# Shaping a nanobody against a LytTr domain

Our target is a LytTr DNA-binding domain protein from Fructobacillus. The site we are looking at consists mostly of strands and loops, with hydrophobic side chains lying among acidic and basic ones.

Here is the target: MKSHFHANHNLGPDEIEVTVSAADQGPVVNQLLDYLDAFQTSQPTVLTVKTADEIRLIKIDDIIYVTILEDILSIVTKTTVIEVRERLAHFQARTNPQKFVQISRHALINLDHLTSLSNSFSGNMTAHLLGNHQVTVSRRYVKNLTQRFGL

And here is our starting nanobody: QVQLVESGGGSAQPGGSLRLSCAVSGSISFNAKVGWFRQAPGKQRELVARILGPSGSTNYADSVKGRFTISRDNGWNTVYLQSNSLKPEDSAVYYCNVKAIDEEGDEEYDYWGQGTQVTVSS

Predicted starting complex, target first:
């Protein structure tokens, strides 16, 4: 079995297209396709974060948004806010890239909790999130968000 | 733009109390950090107390822990420092600080008040 990488600039930054080429679709090809489906669904459901006092377990589905200021990451969940020393990019790499979208240099939102978008000044947008949270979407990042919806 | 005006400074006796207020005008993000710093003559400006972001979690300098309490009102337009059990070493100019992110969500900015004097007699 041979594999190789080709860049496709028509794909979003988190999209992967896998093409399986064989003489026909036999049992081995079906096993490979089943494996690829399991790979996509094997994303973490729980994160661990180390706070000053403890190691916390956070369900990823409970996270509404994340913001960083002065190297302190604030993880806003449905019930509480957890603060840790972690870089935004490091946190994003540990999450499901289909769920978490960067909407400014300092914030990520969980798309599962996005309820609406409204226009704001200077090409910015406001993301309205579960629990009446509002986060500013920087104009430079609006495409990151709208591309996820095919807009 | 954020503008800050401190009040409530003045003179106190050792063991006394003062309540400092910081009127915050303009728009600040929910994730902004707000706090109080102080500077005594000949010393560097130091953190006194801070609200660290959306959680409302607080951070205090060891020298004031248990004596000072930072709080913020429901409108997020006034920040308070309740300063109890005052000591002569608490004498300083107290500054309100807001660290916030600009409209683009790209740049962090510090906003500072003009300062208010606290003097605790020895």
């Amino acid at each position: 079995m041979k594999s190789h990488f080709h860049a496709n600039h028509n794909l979003g930054p988190d999209e992967i297209e896998v093409t399986v080429s064989a003489a026909d679709q036999g049992p081995v090809v079906n096993q490979l396709l089943d494996y690829l489906d399991a790979f996509q669904t094997s994303q973490p459901t729980v994160l661990t974060v180390k706070t000053a006092d403890e190691i916390r377990l956070i369900k990823i589905d409970d996270i509404i948004y994340v913001t960083i200021l002065e190297d302190i990451l604030s993880i806003v969940t449905k019930t509480t806010v957890i603060e840790v020393r972690e870089r935004l990019a490091h946190f994003q790499a540990r999450t499901n890239p289909q769920k978490f979208v960067q909407i400014s240099r300092h914030a990520l939102i969980n798309l599962d909790h996005l309820t609406s978008l409204s226009n704001s000044f200077s090409g910015n947008m406001t993301a309205h999130l579960l629990g009446n949270h509002q986060v500013t979407v920087s104009r430079r990042y609006v495409k990151n968000l709208t591309q996820r919806f095919g807009l | 733009q954020v503008q800050l005006v401190e009040s409530g400074g003045g003179s106190a006796q050792p063991g006394g109390s003062l309540r400092l207020s910081c009127a915050v005008s303009g728009s600040i993000s929910f994730n902004a950090k707000v706090g109080w710093f102080r500077q005594a003559p000949g010393k560097q400006r130091e953190l006194v107390a801070r609200i660290l972001g959306p959680s409302g979690s607080t951070n205090y300098a060891d020298s004031v822990k248990g004596r000072f309490t930072i709080s913020r009102d429901n409108g997020w337009n006034t920040v308070y420092l309740q300063s109890n059990s005052l000591k002569p070493e608490d004498s300083a100019v107290y500054y309100c600080n807001v660290k916030a992110i600009d409209e683009e969500g790209d740049e962090e900015y510090d906003y500072w008040g003009q300062g208010t004097q606290v003097t605790v007699s020895s």

We number each chain sequentially, without an antibody numbering scheme. Every structure and binding effect you will meet is computed, and none is measured.

At the outset, the binder's CDR1 loop lies by the target's Thr67, Leu69 and Glu70. CDR2 reaches target Ser74, Val81 and Glu83, while the acidic CDR3 extends toward target Arg105, His106 and Arg139. Each step edits the best nanobody so far, which we call the baseline.

## Step 1: S55H and E108N

If S55H and E108N are introduced, the predicted verdict for binding is impairment. In the baseline, CDR2's Ser55 hydrogen-bonds to target Glu83. CDR3's Glu108 rests against target Leu69 and His106, hydrogen-bonding to that histidine and the Glu70 backbone. The shorter asparagine may not span those partners, but the variant has no reliable pose to inspect. We keep the starting design.

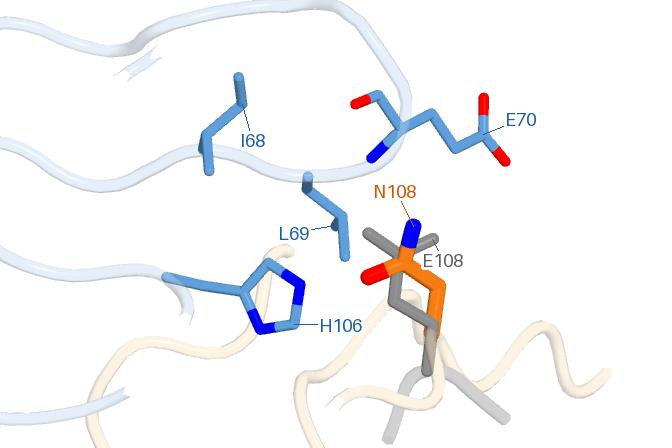
Here is E108N near target Ile68, Leu69, Glu70 and His106, with the old side chain gray, the new one orange and target residues blue. In every panel, a dashed line is a polar contact in that particular model; only those that persist from model to model count as bonds in the text.

## Step 2: F30Y, S57I and E108Y

When F30Y, S57I and E108Y are introduced, the modelled complex is weaker. The binder's Phe30, in CDR1, and Ser57, in CDR2, only graze the target, so suspicion falls on trading the well-connected Glu108 for a bulky ring. The variant's placement is uncertain, and we carry nothing forward.

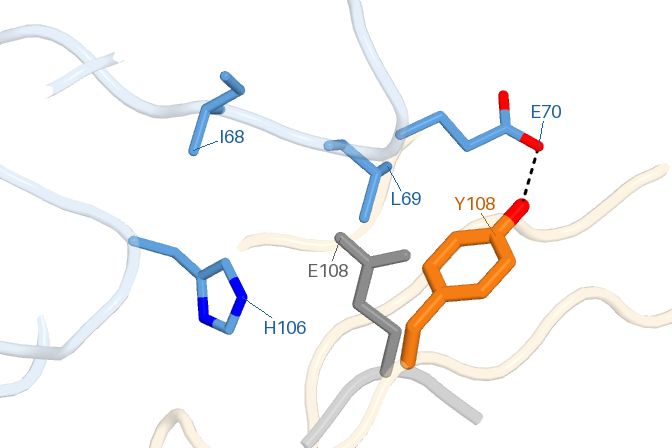
We see E108Y beside target Leu69, Glu70 and His106.

## Step 3: N31L and E107N

After N31L and E107N, predicted binding deteriorates. CDR1's Asn31 hydrogen-bonds to target Thr67, which a leucine side chain cannot do. CDR3's Glu107 just brushes target Arg105, though its charge may still help. Without a dependable pose, both explanations remain guesses. The baseline stays.

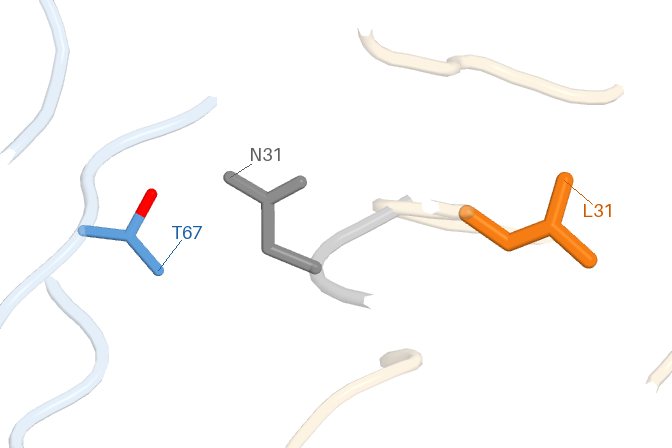
N31L appears by target Thr67, with the variant laid onto the earlier pose.

## Step 4: F30D and K99R

F30D and K99R yield a binder expected to grip the target more firmly than the baseline. In CDR3, Arg99 keeps the lysine's salt bridge to target Glu70 but leaves target Leu69, which the binder's Asn31 now touches. The binder's Asp30 finds no lasting partner, and its Glu104 loses a backbone hydrogen bond to target Ser138. Arginine's broad charged group may suit the glutamate better, but the contacts do not clearly explain the gain. Both edits go forward.

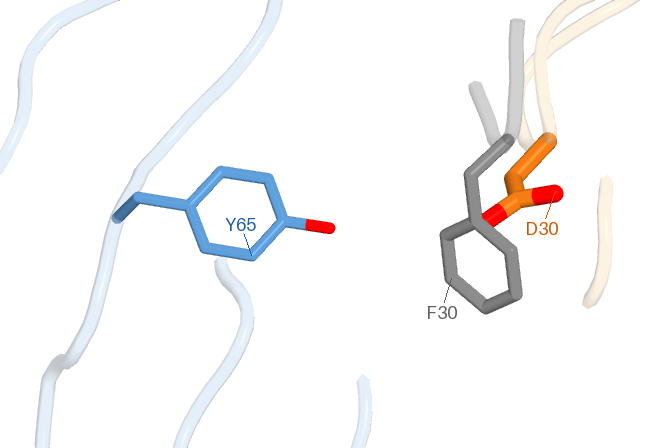
This view shows F30D and target Tyr65.

## Step 5: S55F, I101F and D106P

If we introduce S55F, I101F and D106P, the prediction is severe impairment, with no trustworthy pose. Phenylalanine cannot make Ser55's hydrogen bond to target Glu83, and it may crowd target His106 where CDR3's Ile101 fits. Proline removes the charge that pairs the binder's Asp106 with target Arg140, and it constrains a backbone that hydrogen-bonds to the target. We drop all three.

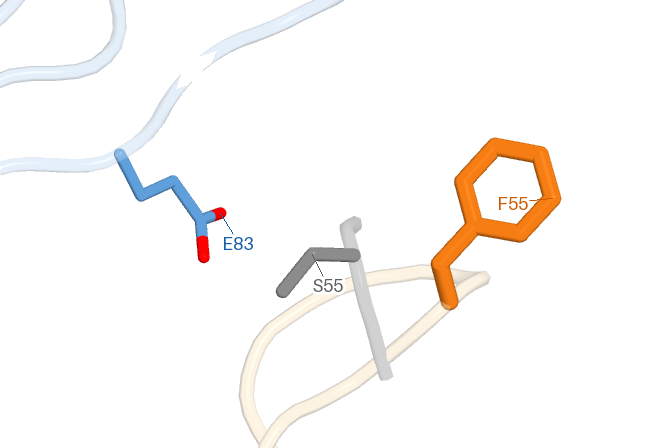
S55F is drawn near target Glu83, superimposed on the earlier pose.

## Step 6: A32G, P54G and R99Y

With A32G, P54G and R99Y, the complex is predicted to be far weaker. The binder's Ala32 and Pro54 make only glancing contact, but glycines could loosen CDR1 and CDR2. Tyrosine, meanwhile, cannot replace Arg99's salt bridge to target Glu70. No convincing pose emerges, and the baseline stands.

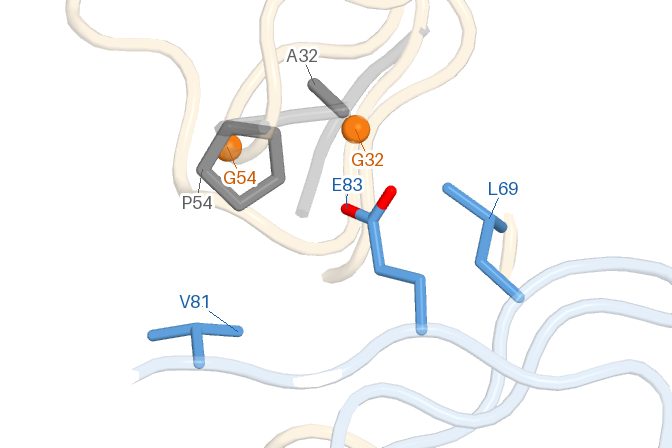
P54G and A32G are overlaid on the earlier pose, with target Leu69, Val81 and Glu83.

## Step 7: N31L, R99I and G105T

After N31L, R99I and G105T, computed binding deteriorates sharply. Hydrocarbon side chains replace the binder's polar partners for target Thr67 and Glu70. Threonine may also distort CDR3 where Gly105's backbone hydrogen-bonds to target Ser104. We cannot place this variant reliably, and we leave it behind.

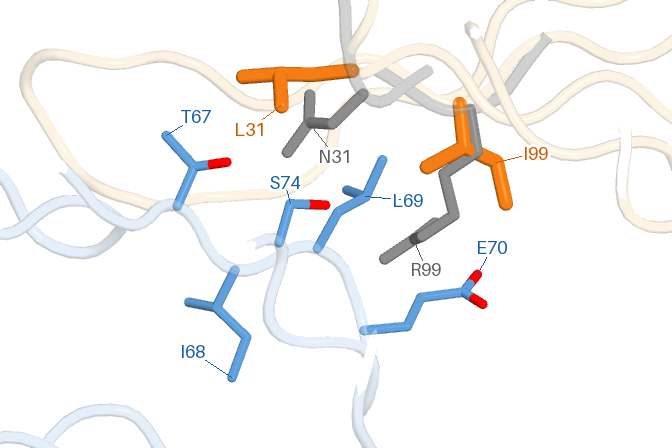
N31L and R99I are set onto the earlier pose near target Thr67, Leu69 and Glu70.

## Step 8: K33R and G53S

K33R and G53S give a binder predicted to hold the target much more firmly. In the current baseline, CDR1's Lys33 merely leans on target Glu70. Arginine forms a salt bridge with it, lies against target Leu69 and hydrogen-bonds to that leucine's backbone. Nearby, the binder's Asn31 gains contacts with target Thr67 and Ile68, and its Pro54 meets target Ser74. CDR2's Ser53 makes no persistent contact, so arginine's reach is the likelier cause, although serine could be shaping the loop. Both edits join the baseline.

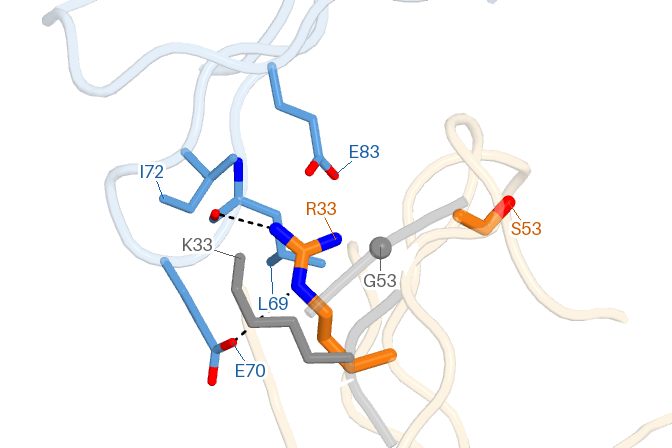
K33R and G53S appear with target Leu69, Glu70, Ile72 and Glu83.

## Step 9: S57N and E108L

If S57N and E108L go in, we expect a large impairment. The binder's Ser57 now hydrogen-bonds to target Glu83, an arrangement asparagine may disturb. Leucine could mimic Glu108's packing, but not its hydrogen bonds to target His106 and the Glu70 backbone. The new pose is unresolved, and neither edit stays.

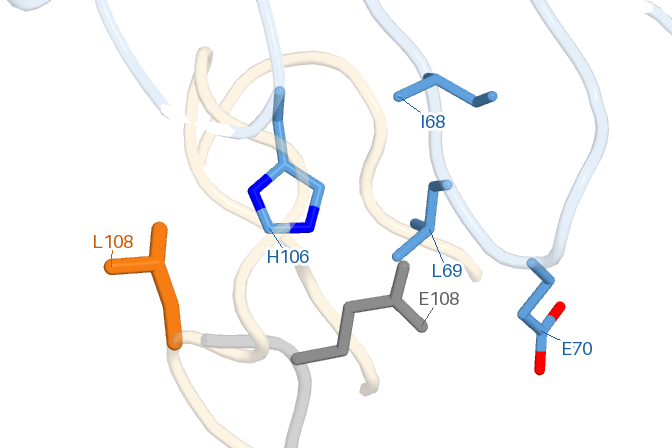
E108L is superimposed on the earlier pose beside target Leu69, Glu70 and His106.

## Step 10: P54V and G105D

When P54V and G105D are introduced, the modelled complex is tighter. The binder's Val54 keeps proline's contacts with target Thr67 and Ser74 and adds Val81, plausibly a better hydrophobic fit. Its Asp105 gives up glycine's backbone hydrogen bonds, but the neighbouring Glu104 and Asp106 gain bonds to target Arg139 and Arg105, respectively. Target Leu69 loses the binder's Arg33 and picks up its Ile101. Either edit could be responsible, and we keep both.

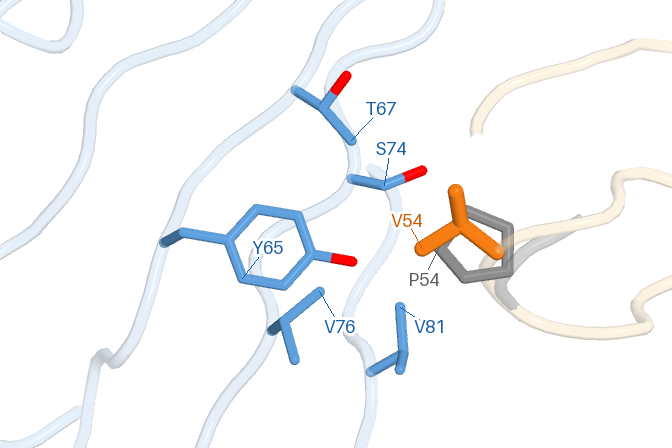
Here is P54V among target Thr67, Ser74, Val76 and Val81.

## Step 11: I28L, D30Y and A32F

After I28L, D30Y and A32F, all in CDR1, predicted binding improves. Where Asp30 hardly reaches target Gln134, Tyr30 spreads across target Tyr65, Thr67, Val135 and Thr136. Binder position 28 stays off the interface, and position 32 still only skims target Leu69, so the tyrosine ring probably supplies the gain. Remember that Tyr30 also appears in step 2, where its companion edits may mask a benefit. All three go forward.

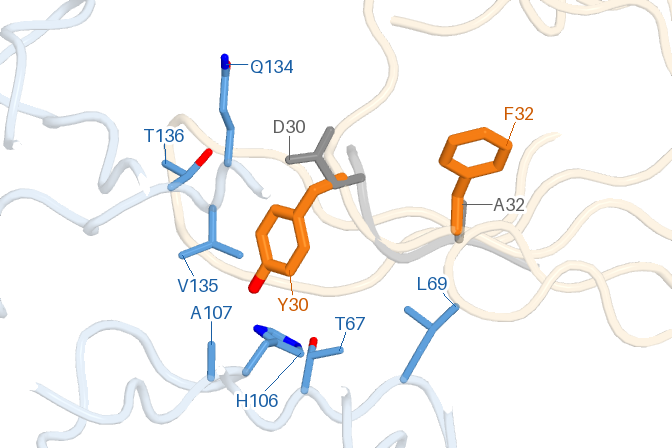
D30Y and A32F are shown with target Thr67, Leu69, Gln134, Val135 and Thr136.

## Step 12: V54R and D106S

V54R and D106S yield a binder expected to grip less firmly. Its Arg54 retains valine's packing and adds a hydrogen bond to target Tyr65. Its Ser106, however, exchanges aspartate's contacts with target Ser104, Arg105 and His106 for a bond to Ser138. The new bonds may not repay losing an acid beside this basic loop. We keep the baseline.

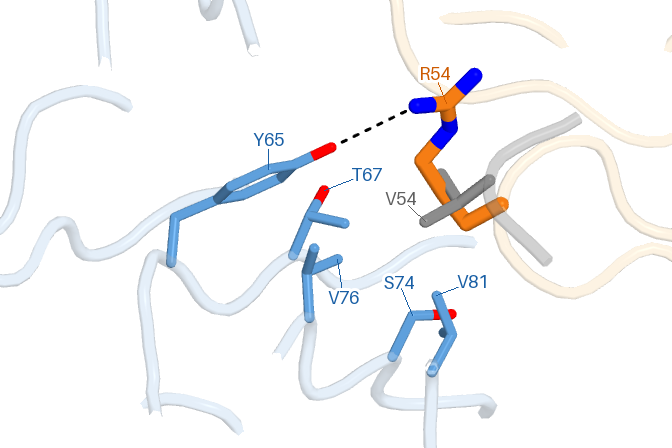
We see V54R with target Tyr65, Thr67 and Ser74.

## Step 13: N31Y, R99Q and E108K

If N31Y, R99Q and E108K are introduced, the computed verdict is heavy impairment. All three original binder residues touch target Leu69. Tyrosine may be too large beside target Thr67, glutamine removes a positive charge near target Glu70, and lysine reverses the charge facing target His106. There is no credible pose to check this against, and we discard the set.

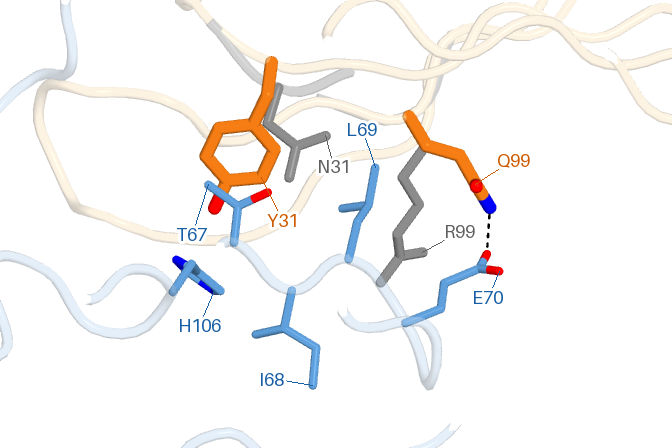
N31Y and R99Q appear near target Thr67, Leu69 and Glu70.

## Step 14: N31L, I101M and D106M

With N31L, I101M and D106M, the predicted complex is weaker. The binder's Leu31 adds contact with target His106 but loses the hydrogen bond to Thr67. Its Met101 lets go of target Leu69, and its Met106 trades aspartate's hydrogen bonds for packing against target Thr136 and Ser138. The binder's Tyr30, Val54 and Glu104 also shed contacts. Packing seems a poor substitute for these polar bonds, and the baseline stays.

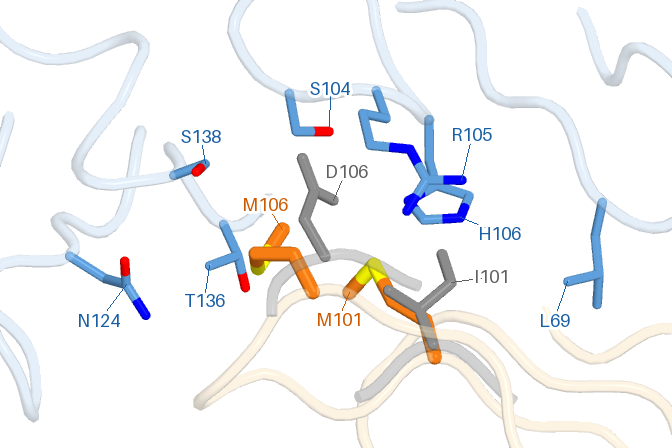
D106M and I101M are drawn with target Leu69, His106, Thr136 and Ser138.

## Step 15: Y30L, R33M and E108W

After Y30L, R33M and E108W, modelled binding deteriorates. Of the tyrosine's partners, the binder's Leu30 keeps only target Tyr65. Its Met33 touches target Leu69 and Glu70 but cannot form the salt bridge, and its Trp108 rests on Leu69 without glutamate's hydrogen bonds. Any of these losses could matter, and we keep none of the edits.

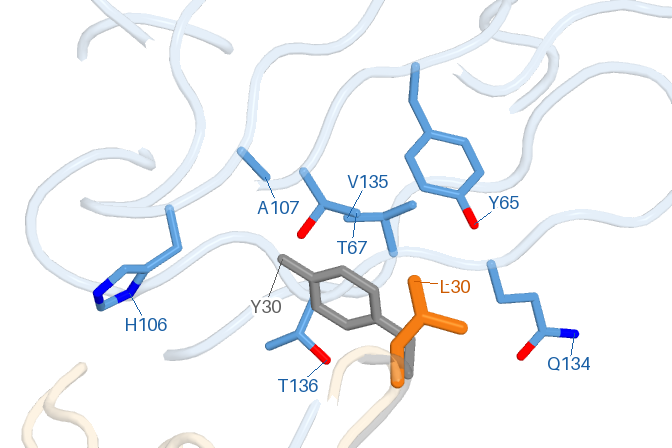
This view shows Y30L with target Tyr65, Thr67, Val135 and Thr136.

## Step 16: S55G and D106E

S55G and D106E give a binder predicted to grip about as firmly as the baseline. Its Gly55 loses the hydrogen bond to target Glu83 and most contact with Val81. Its Glu106 keeps the negative charge and the bond to target Arg105's backbone, while bonding to Ser138 in place of His106. Perhaps both edits are tolerated, or perhaps they cancel. The baseline is unchanged.

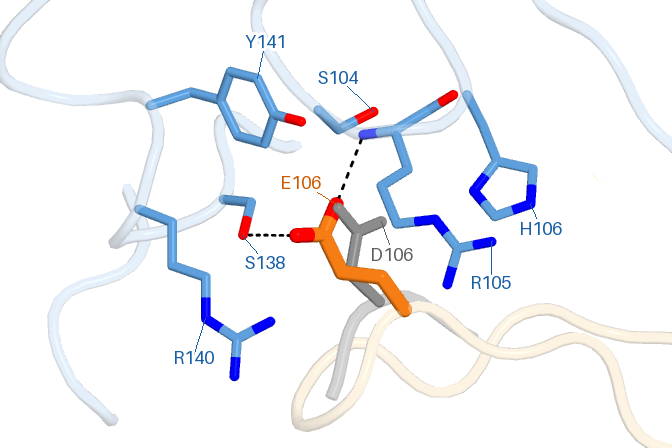
Here is D106E beside target Arg105, His106, Ser138 and Arg140.

## Step 17: N31R, R33G and I101P

If we introduce N31R, R33G and I101P, the prediction is a major impairment. The binder's Arg31 swaps the hydrogen bond to target Thr67 for bonds to His106 and the Ile68 backbone. Its Gly33 loses the salt bridge to target Glu70, although its Arg50 picks one up. Pro101 abandons target Leu69 and His106, and the binder's Glu103 and Glu104 lose hydrogen bonds too, suggesting a disturbed CDR3. We retain the baseline.

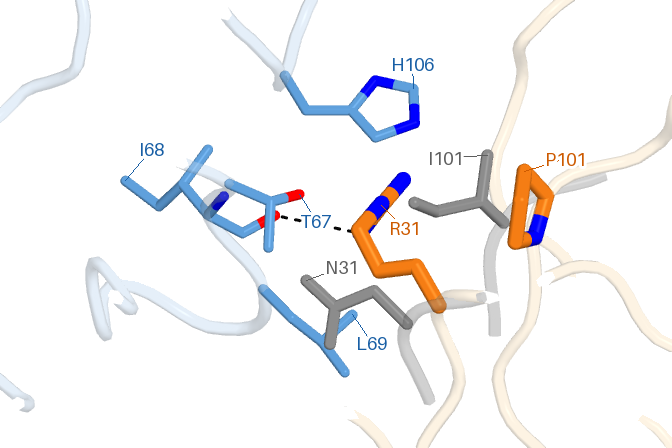
N31R and I101P appear with target Thr67, Ile68, Leu69 and His106.

## What this target wants

Our best design comes from step 11 and is predicted to bind far better than the start, with a confidently modelled interface. It carries I28L, F30Y, A32F, K33R, G53S, P54V, K99R and G105D.

Here is its sequence: QVQLVESGGGSAQPGGSLRLSCAVSGSLSYNFRVGWFRQAPGKQRELVARILSVSGSTNYADSVKGRFTISRDNGWNTVYLQSNSLKPEDSAVYYCNVRAIDEEDDEEYDYWGQGTQVTVSS

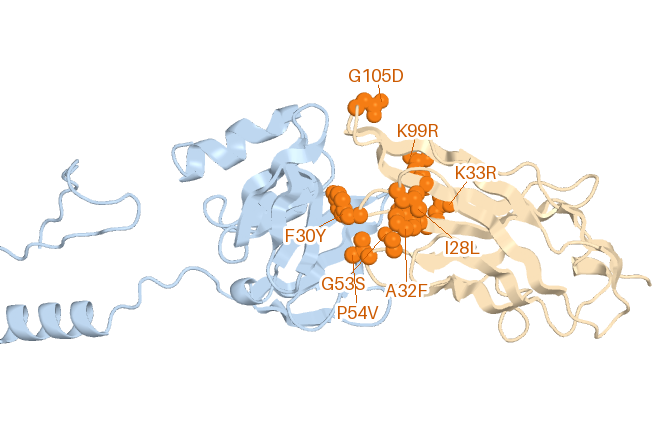
The whole final complex shows the target in pale blue, the binder in pale orange and the side chains that differ from the start as orange spheres.

So what do we take away? Because edits always arrive in groups, each preference is an inference. Around target Leu69 and Glu70, the predictions favor arginine at binder positions 33 and 99, with isoleucine at 101. They also favor keeping the binder's Asn31 and Glu108, which combine packing with hydrogen bonds; every variant replacing either fares worse.

Against the target's strands, they favor a tyrosine ring at binder position 30, a compact valine at 54 and small residues at 55 and 57. Toward target Arg105 and Arg139, they favor an acidic CDR3, with salt bridges from Glu104 and Glu107 and an aspartate or glutamate at 106. The binder's Glu103 extends that surface to target Phe121 and Thr136.

Finally, the predictions argue against trading those polar contacts for hydrophobic bulk, removing the positive charges beside target Glu70, or putting proline at CDR3 positions that touch the target.